The starting design is a nanobody for which the modelling finds no convincing position on its target, a tetratricopeptide repeat protein from Ensifer. All structures here are computed, and the verdicts on binding come from those models rather than from measurement.

Target: MRQVLEKLLQDGKDDALLRFTLGSICLQEADFDTALAHVERAIAFDPDYSAAWKLRGAILLKLGRHQEAIQVWREGRTVAERKGDLQAAKEIGVFLKRLERQCLAANGNE

Starting nanobody: QVQLVESGGGLVQVGGSLRLSCVVSGSVDDDAEMGWYRQAPGKRREMVADILLVEFPSYAGSVKGRFTISRDNAKKTSYLQMNNVKPEDTGVYYCRLDDYRDYWGQGTQVTVSS

This is the structural model for those sequences.
Amino acid sequence: MRQVLEKLLQDGKDDALLRFTLGSICLQEADFDTALAHVERAIAFDPDYSAAWKLRGAILLKLGRHQEAIQVWREGRTVAERKGDLQAAKEIGVFLKRLERQCLAANGNE
Amino acid sequence: QVQLVESGGGLVQVGGSLRLSCVVSGSVDDDAEMGWYRQAPGKRREMVADILLVEFPSYAGSVKGRFTISRDNAKKTSYLQMNNVKPEDTGVYYCRLDDYRDYWGQGTQVTVSS
């Protein structure tokens, strides 16, 4: 499946949906750096693509880049809320709250 | 207190299939990440598969296309479907739960033989 989609990309069929789909597949294959590159392109094509914002934060979390995941998910929640994608907003909100608490505990409340 | 109990391990022939289960007891968030790790004799424990929010599974390259992770939040259970197993898949398989803290099961032995 991935090879078919990469051929479409080579043939110039570049758009938000193709990039999001490739990002999801690369994440599934634990190819996190490639997944991040694809999902960033998906958002560049369509900044209102709430699923792509959720995916981008998930990839950053897998990479251990927690502060970046927080920033991405804060913006992604705003996008999802504005678009009316309440399920995506709820899911992003739960992940964001959990990750923020984790980071505060690691830094202490000094 | 959270406990993870793996089951489904055992002896399986090369090319065969096996399904591992991990049941979580205790109070955990439904959005916790669940995963499976394994440790072969003489090797470090390695990631096999994990799944975030039932939506974002990831797999080690060595098991891609052969293993499938899933979860059933109503049953608080994670599954690892192992297909077309190889001798290299022999080891102790551990369930992991990431819910603000890491929780690990005791492990279940999988042995692949001819």

Residues are numbered sequentially along each chain, not by an antibody scheme. Substitutions are always in the binder, and each variant is built on and compared with the template, the best design so far.

Q: Glu33Asp + Tyr100Leu changes CDR1 and CDR3, where neither old residue has a reliable contact. Is the effect on predicted affinity positive, negative, or null?

A: Strongly positive, and this variant becomes the template. The binder now docks, with Asp33 forming a salt bridge to the target's Arg98 and Leu100 resting against its Gln102. The shorter acid may place its charge better, or leucine may fit where a ring does not. The credit cannot be divided.

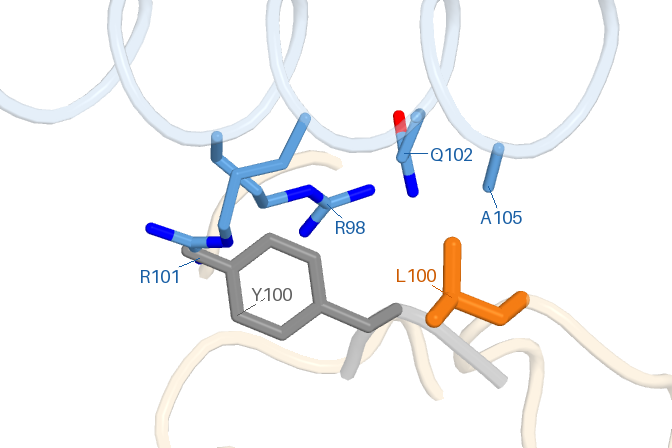
Tyr100Leu (old side chain gray, new one orange) with the target's Arg98, Arg101, Gln102 and Ala105 (blue). The close-ups each come from a single predicted structure, whose polar contacts are dashed; the text follows the consensus of the predictions, so the two can differ.

Q: Asp29Tyr removes a CDR1 acid that pairs with the target's Arg101. Up, down, or flat: predicted binding?

A: Flat, so the template stays. Tyr29 finds no lasting partner, but the binder's Asp31 and Asp99 now pair with that arginine, probably covering the loss. Binder Ser58 also gains contact with target Phe32.

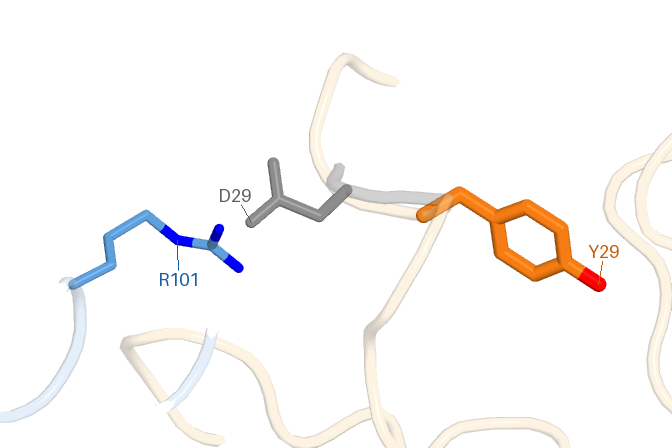
Asp29Tyr with the target's Arg101.

Q: Asp29Thr + Ser58Arg alters the same acid and a CDR2 serine that hydrogen-bonds to the backbone of target Leu27. Any predicted binding benefit?

A: None. The pair is a major liability, leaving no reliable pose. Since Asp29 was replaceable by tyrosine, suspicion falls on Arg58, a long, positive side chain close to the target's Lys62.

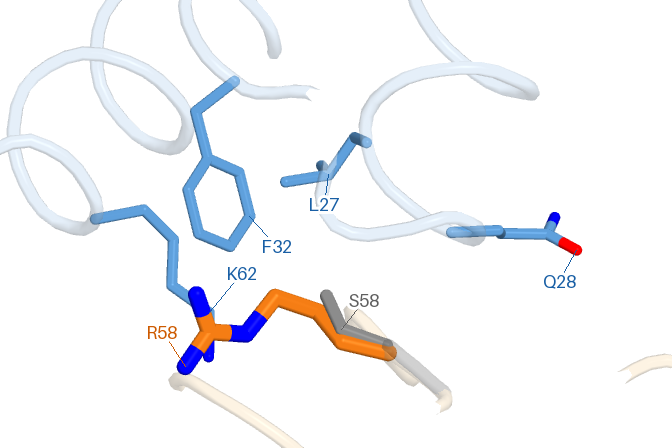
Ser58Arg, overlaid on the template's pose, with the target's Leu27, Gln28, Phe32 and Lys62.

Q: Asp50Met + Tyr59Gln falls in CDR2. Asp50 forms a salt bridge with target Lys62, and Tyr59 bonds backbone to backbone with target Gln28. Is the modelled effect on affinity positive, negative, or null?

A: Strongly negative, with no dependable docking. Glutamine can still offer a backbone bond, whereas methionine cannot balance the lysine's charge, so position 50 is the likelier cause.

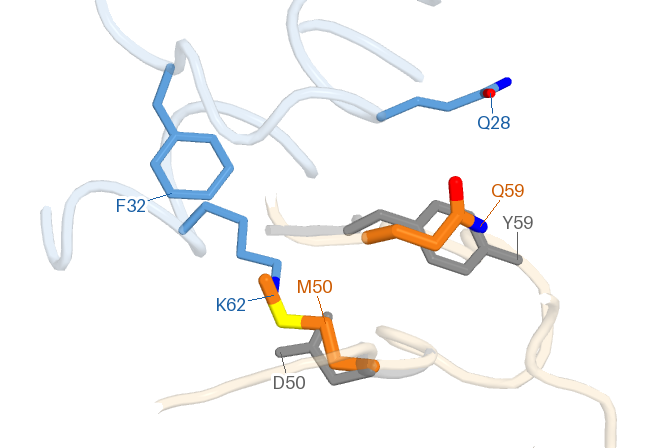
Asp50Met + Tyr59Gln, overlaid on the template's pose, with the target's Gln28, Phe32 and Lys62.

Q: Leu52Trp enlarges a CDR2 residue lying against the target's Ala58, Leu61 and Lys62. Up, down, or flat: expected binding?

A: Far down. The model no longer places the binder with confidence. This template's loop may be unable to seat such a large ring against the target's helix.

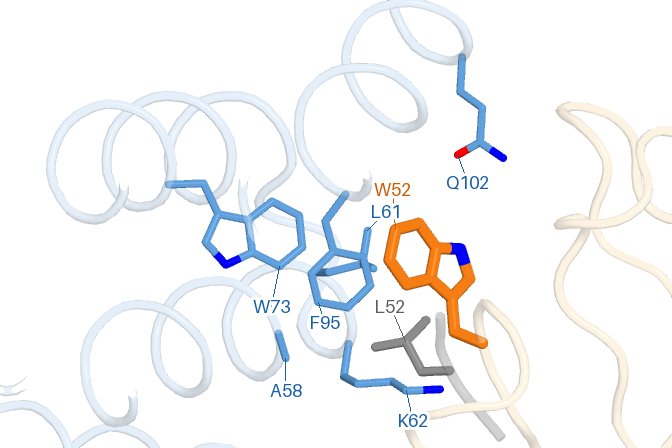
Leu52Trp with the target's Ala58, Leu61, Lys62, Trp73, Phe95 and Gln102.

Q: Pro57Ile + Arg101Gly replaces a CDR2 proline that grazes target Leu27 and Gln28, and the binder's own Arg101, in CDR3, which has no steady partner. Any predicted benefit?

A: No benefit, no harm, and the template stays. Ile57 also brushes target Lys62, while Gly101 remains uninvolved. Binder Phe56 and Ser58 gain hydrogen bonds to Lys62, and Ser58 meets target Phe32. However, binder Leu52 leaves target Ala58 and Phe56 leaves target Leu55, so gains and losses may cancel.

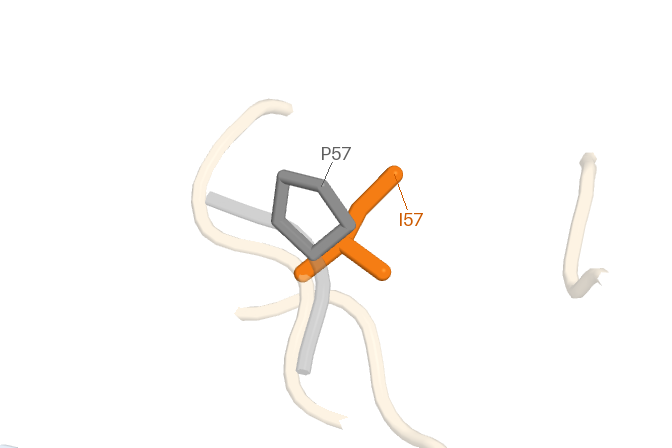
Pro57Ile, with no target residue near enough to draw.

Q: Asp50Trp puts a large aromatic in place of the acid paired with target Lys62. Is the effect on computed affinity positive, negative, or null?

A: Strongly negative, and the pose becomes uncertain. This substitution acts alone. Tryptophan adds bulk, but what it shares with methionine is the missing charge, which suggests that the salt bridge is an anchor.

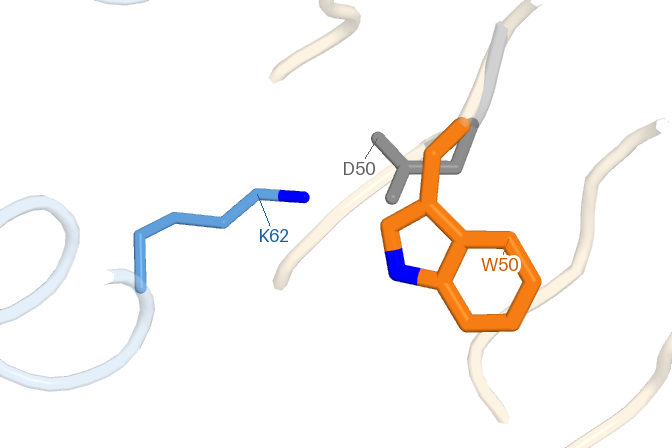
Asp50Trp, overlaid on the template's pose, with the target's Lys62.

Q: Pro57Ile comes by itself, replacing the proline at the edge of target Leu27 and Gln28. Up, down, or flat: predicted binding?

A: Flat, and it is not kept. Ile57 again makes only glancing contact, and binder Phe56 and Ser58 gain the same contacts as before. Binder Leu52 loses target Ala58, and binder Asp31 stops packing against target Arg98. Removing the proline seems to rearrange the interface without improving it.

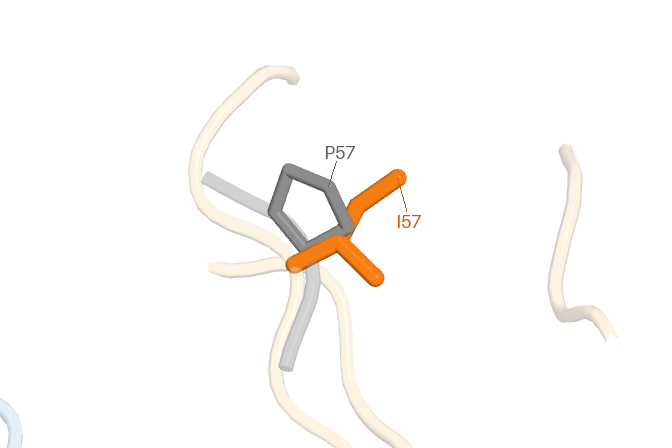
Pro57Ile, with no target residue in drawing range.

Q: Val54Gly + Pro57Ile changes that same peripheral proline and a CDR2 valine with no steady target contact. Any expected binding benefit?

A: Yes, a clear predicted benefit, and both substitutions enter the template. Gly54 has no lasting contact either. The gains at binder Phe56 and Ser58 recur, and Phe56 leaves target Leu27. Since Pro57Ile alone was neutral, the glycine makes the difference, at least alongside Ile57. The contacts do not show why, though glycine may let the loop turn with less strain.

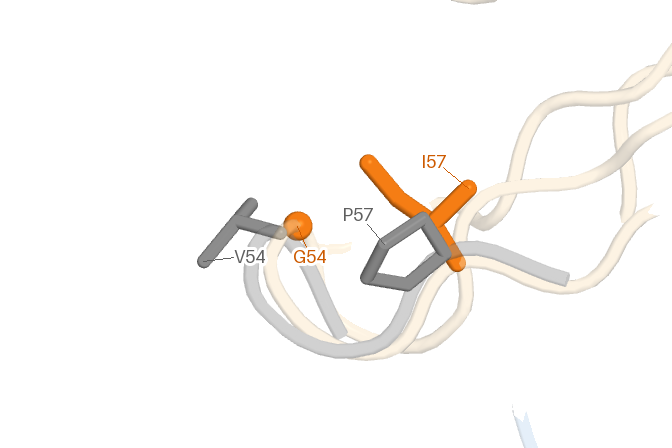
Val54Gly + Pro57Ile, with no target residue close enough to show.

Q: Leu53Gln + Glu55Ile swaps polarity at two CDR2 positions. Leu53 sits against target Leu61, Trp73, Phe95 and Arg98, and Glu55 pairs with target Lys54. Is the predicted effect on affinity positive, negative, or null?

A: Null, so the template stands. Gln53 loses Trp73 but keeps the other partners and hydrogen-bonds to the backbone of Phe95. Ile55 trades the salt bridge for packing on Phe95, while binder Phe56 loses target Leu55. The new contacts appear to repay the old.

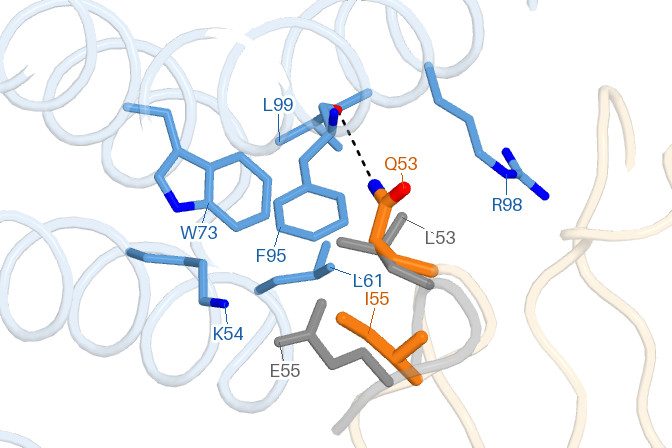
Leu53Gln + Glu55Ile with the target's Lys54, Leu61, Trp73, Phe95, Arg98 and Leu99.

Q: Phe56Tyr + Ile57Val alters neighbors in CDR2. Phe56 lies against target Lys54, Leu55, Ala58 and Phe95, its backbone bonded to Lys62, while Ile57 skims Leu27, Gln28 and Lys62. Up, down, or flat: modelled binding?

A: Flat, and neither is kept. Tyr56 exchanges Lys54 for Leu27 and retains the rest, and Val57 skims the same residues. Preserving the aromatic ring probably preserves the fit.

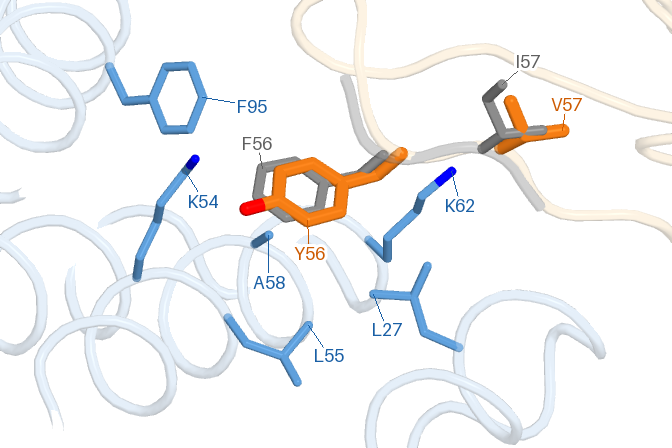
Phe56Tyr + Ile57Val with the target's Leu27, Lys54, Leu55, Ala58, Lys62 and Phe95.

Q: Leu52Gln + Ser58Tyr replaces the leucine against target Ala58, Leu61 and Lys62, and the serine that touches target Phe32 and hydrogen-bonds to Lys62 and the Leu27 backbone. Any predicted benefit?

A: None. It is a severe liability, with no settled pose. Glutamine brings a polar group to a largely nonpolar patch, and tyrosine may overfill the serine's space. Either could be responsible.

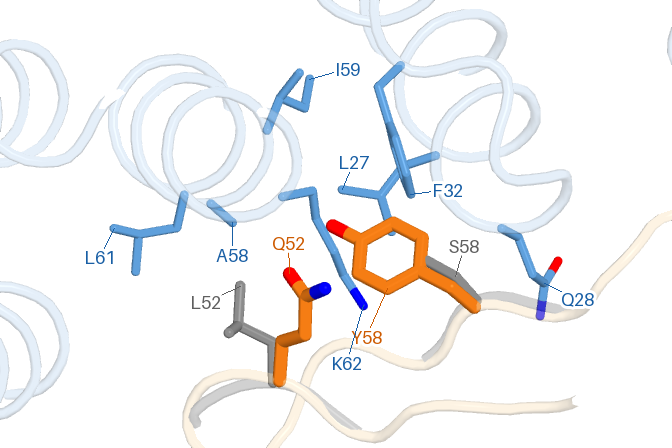
Leu52Gln + Ser58Tyr, overlaid on the template's pose, with the target's Leu27, Gln28, Phe32, Ala58, Ile59, Leu61 and Lys62.

Q: Ser58Tyr + Tyr59His changes the binder residues that bond to the backbone of target Leu27 and Gln28. Is the expected effect on affinity positive, negative, or null?

A: Strongly negative, again without a trustworthy pose. Tyr58 is common to this variant and the previous one, which strengthens the case for crowding there without clearing His59.

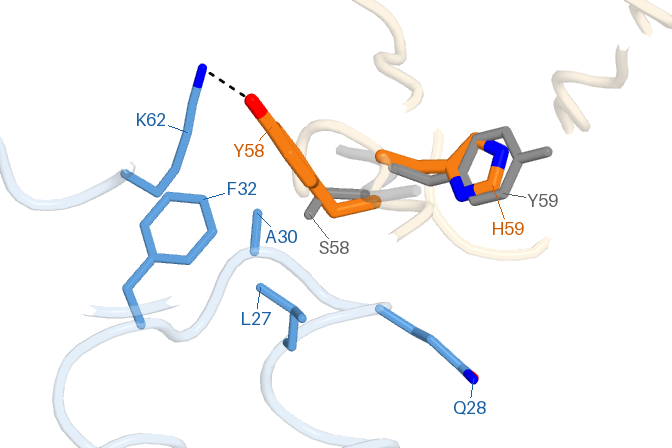
Ser58Tyr + Tyr59His with the target's Leu27, Gln28, Ala30, Phe32 and Lys62.

Q: Leu52Trp is applied to the template carrying Gly54 and Ile57, where the leucine still contacts target Ala58, Leu61 and Lys62. Up, down, or flat: predicted binding?

A: Clearly up, and Trp52 joins the template. It packs against target Leu27, Phe32 and Lys62 and hydrogen-bonds to the Ala58 backbone. Binder Asp50 gains packing on Lys62, Leu53 on Ala58, and Phe56 on Leu27. In exchange, Phe56 leaves target Lys54, and both it and Ser58 give up their bonds to Lys62.

The same substitution was very damaging with Val54 and Pro57 in place. A more flexible loop plausibly lets the ring reach a nonpolar patch that leucine did not.

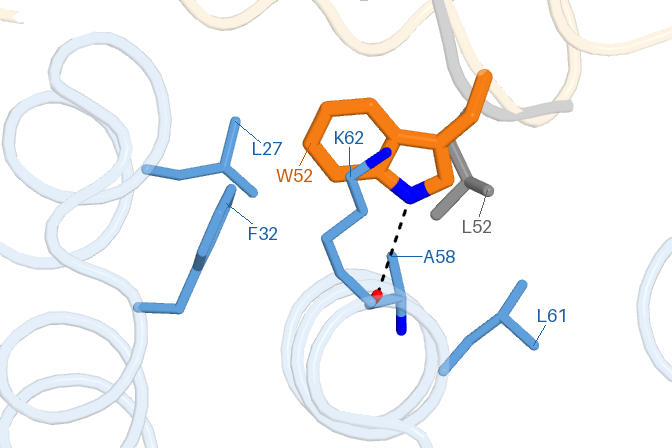
Leu52Trp with the target's Leu27, Phe32, Ala58, Leu61 and Lys62.

Q: Trp52Leu + Ser58Ala removes the ring lying against target Leu27, Phe32 and Lys62, and trims the serine that bonds to the Leu27 backbone and touches target Ala30 and Phe32. Any computed binding benefit?

A: None. It is a heavy liability, and docking becomes unreliable. Leu52 merely restores the previous template, which docked well, so the lost pose points to Ser58Ala. Small size is apparently not enough there, and the hydroxyl probably matters.

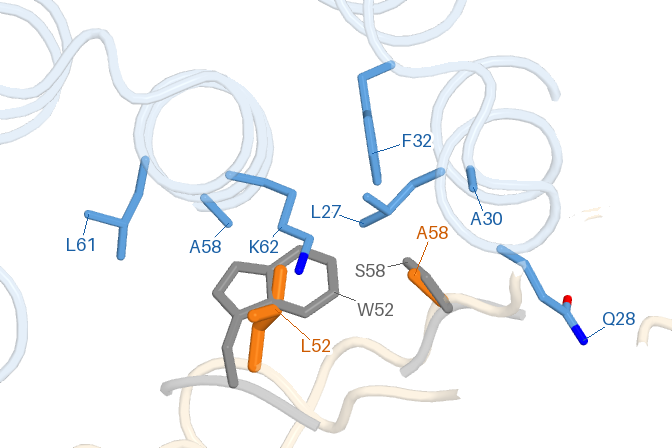
Trp52Leu + Ser58Ala with the target's Leu27, Gln28, Ala30, Phe32, Ala58, Leu61 and Lys62.

Q: Leu53Ser + Tyr59Lys replaces the leucine among target Ala58, Leu61, Trp73 and Phe95, and the tyrosine whose backbone pairs with target Gln28. Is the predicted effect on affinity positive, negative, or null?

A: Strongly negative, and the binder shifts position. Lys59 keeps the backbone bond, but Ser53 leaves the nonpolar cluster and hydrogen-bonds to target Arg98. Binder Asp31 trades its backbone bond to Arg98 for packing on it and salt bridges to it and target Arg101. Binder Asp33 loses Arg98, and Trp52 loses target Leu27. Serine is probably too short to fill a space that glutamine could still occupy, though Lys59 may contribute.

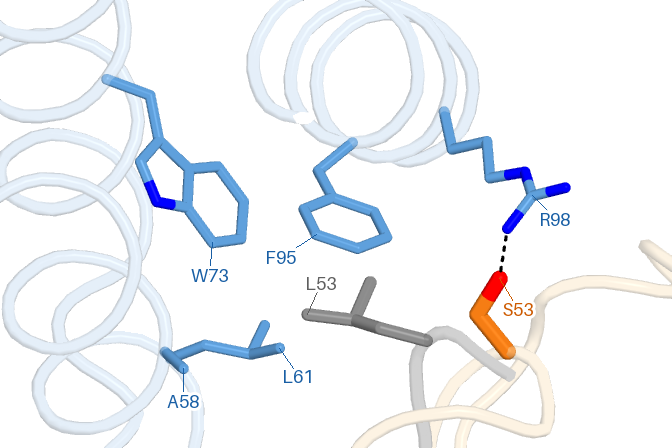
Leu53Ser with the target's Ala58, Leu61, Trp73, Phe95 and Arg98.

Q: Asp33Glu + Ile57Pro restores two starting residues. Asp33 pairs with target Arg98, and Ile57 grazes target Leu27 and Gln28. Up, down, or flat: expected binding?

A: Far down, with no convincing pose. The longer acid may misplace its charge. Alternatively, Pro57 may stiffen the loop against Trp52, a combination that also fared badly earlier.

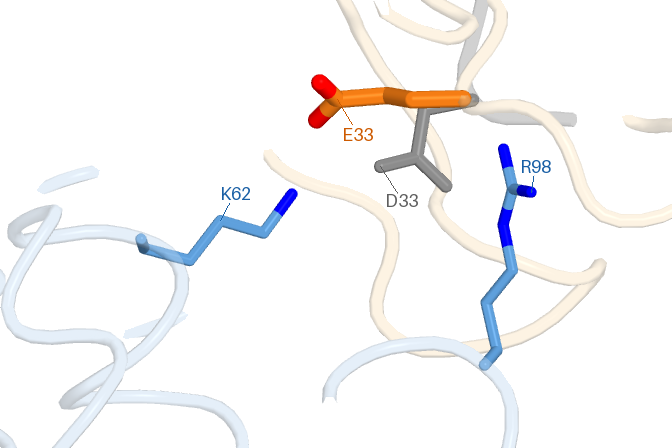
Asp33Glu with the target's Lys62 and Arg98.

Q: Asp31Val + Ser58His alters a CDR1 residue whose backbone bonds to target Arg98, and the serine tucked beside target Leu27, Ala30 and Phe32. Any predicted benefit?

A: None. It is a major liability, and the binder has no secure placement. Histidine may be too bulky for the serine's niche, while valine removes an acid near the target's arginines. The two effects cannot be separated.

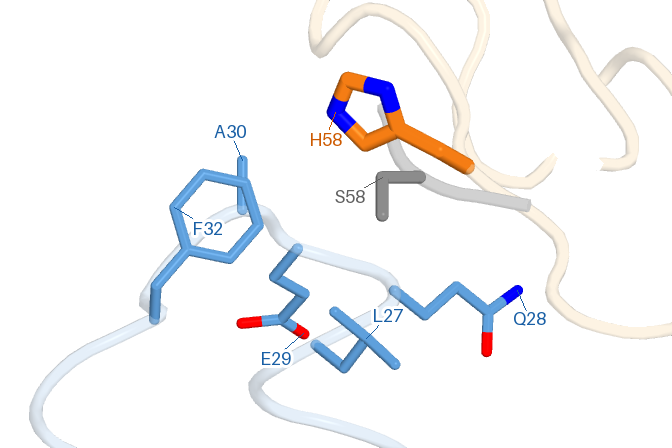
Ser58His with the target's Leu27, Gln28, Glu29, Ala30 and Phe32.

The best design overall carries Glu33Asp + Leu52Trp + Val54Gly + Pro57Ile + Tyr100Leu. It has a confidently modelled interface and is predicted to bind far better than the start.

Final nanobody: QVQLVESGGGLVQVGGSLRLSCVVSGSVDDDADMGWYRQAPGKRREMVADIWLGEFISYAGSVKGRFTISRDNAKKTSYLQMNNVKPEDTGVYYCRLDDLRDYWGQGTQVTVSS

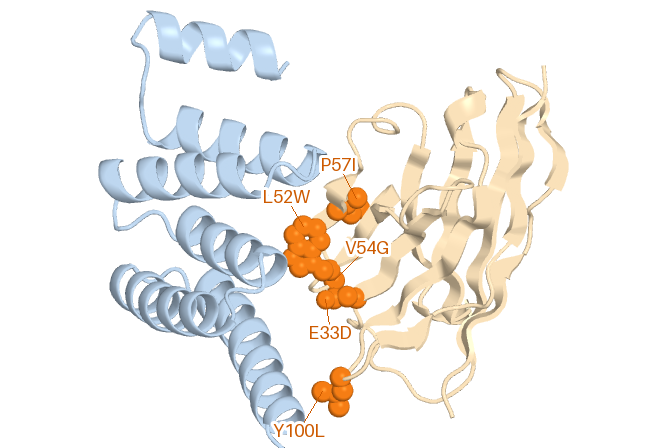
The final complex, with the target pale blue, the binder pale orange and side chains that differ from the start as orange spheres.

On this mostly helical site, the predictions favor a nonpolar CDR2 core flanked by acids. Binder Trp52 covers target Leu27 and Phe32, but has helped only with Gly54 and Ile57 in the loop. Position 53 appears to need leucine's reach toward target Leu61, Trp73 and Phe95, and position 56 suits phenylalanine or tyrosine against target Leu55, Ala58 and Phe95. In CDR3, Leu100 rests on target Gln102.

Among the acids, the models favor keeping binder Asp50 against target Lys62 and Asp33 against target Arg98. The salt bridges from binder Asp29 to target Arg101 and from Glu55 to target Lys54 look more replaceable, and Glu55 also sits near the like-charged target Glu91. At the rim, binder Ser58 and Tyr59 bond to the target's backbone at Leu27 and Gln28, and framework Lys64 pairs with target Glu29.

The predictions argue against removing the charge at binder position 50, shrinking residue 53 to serine, or combining Trp52 with Pro57. They also favor leaving the small hydroxyl side chain at 58 and the tyrosine at 59, since every variant that changes either fares far worse, although always with a second substitution present.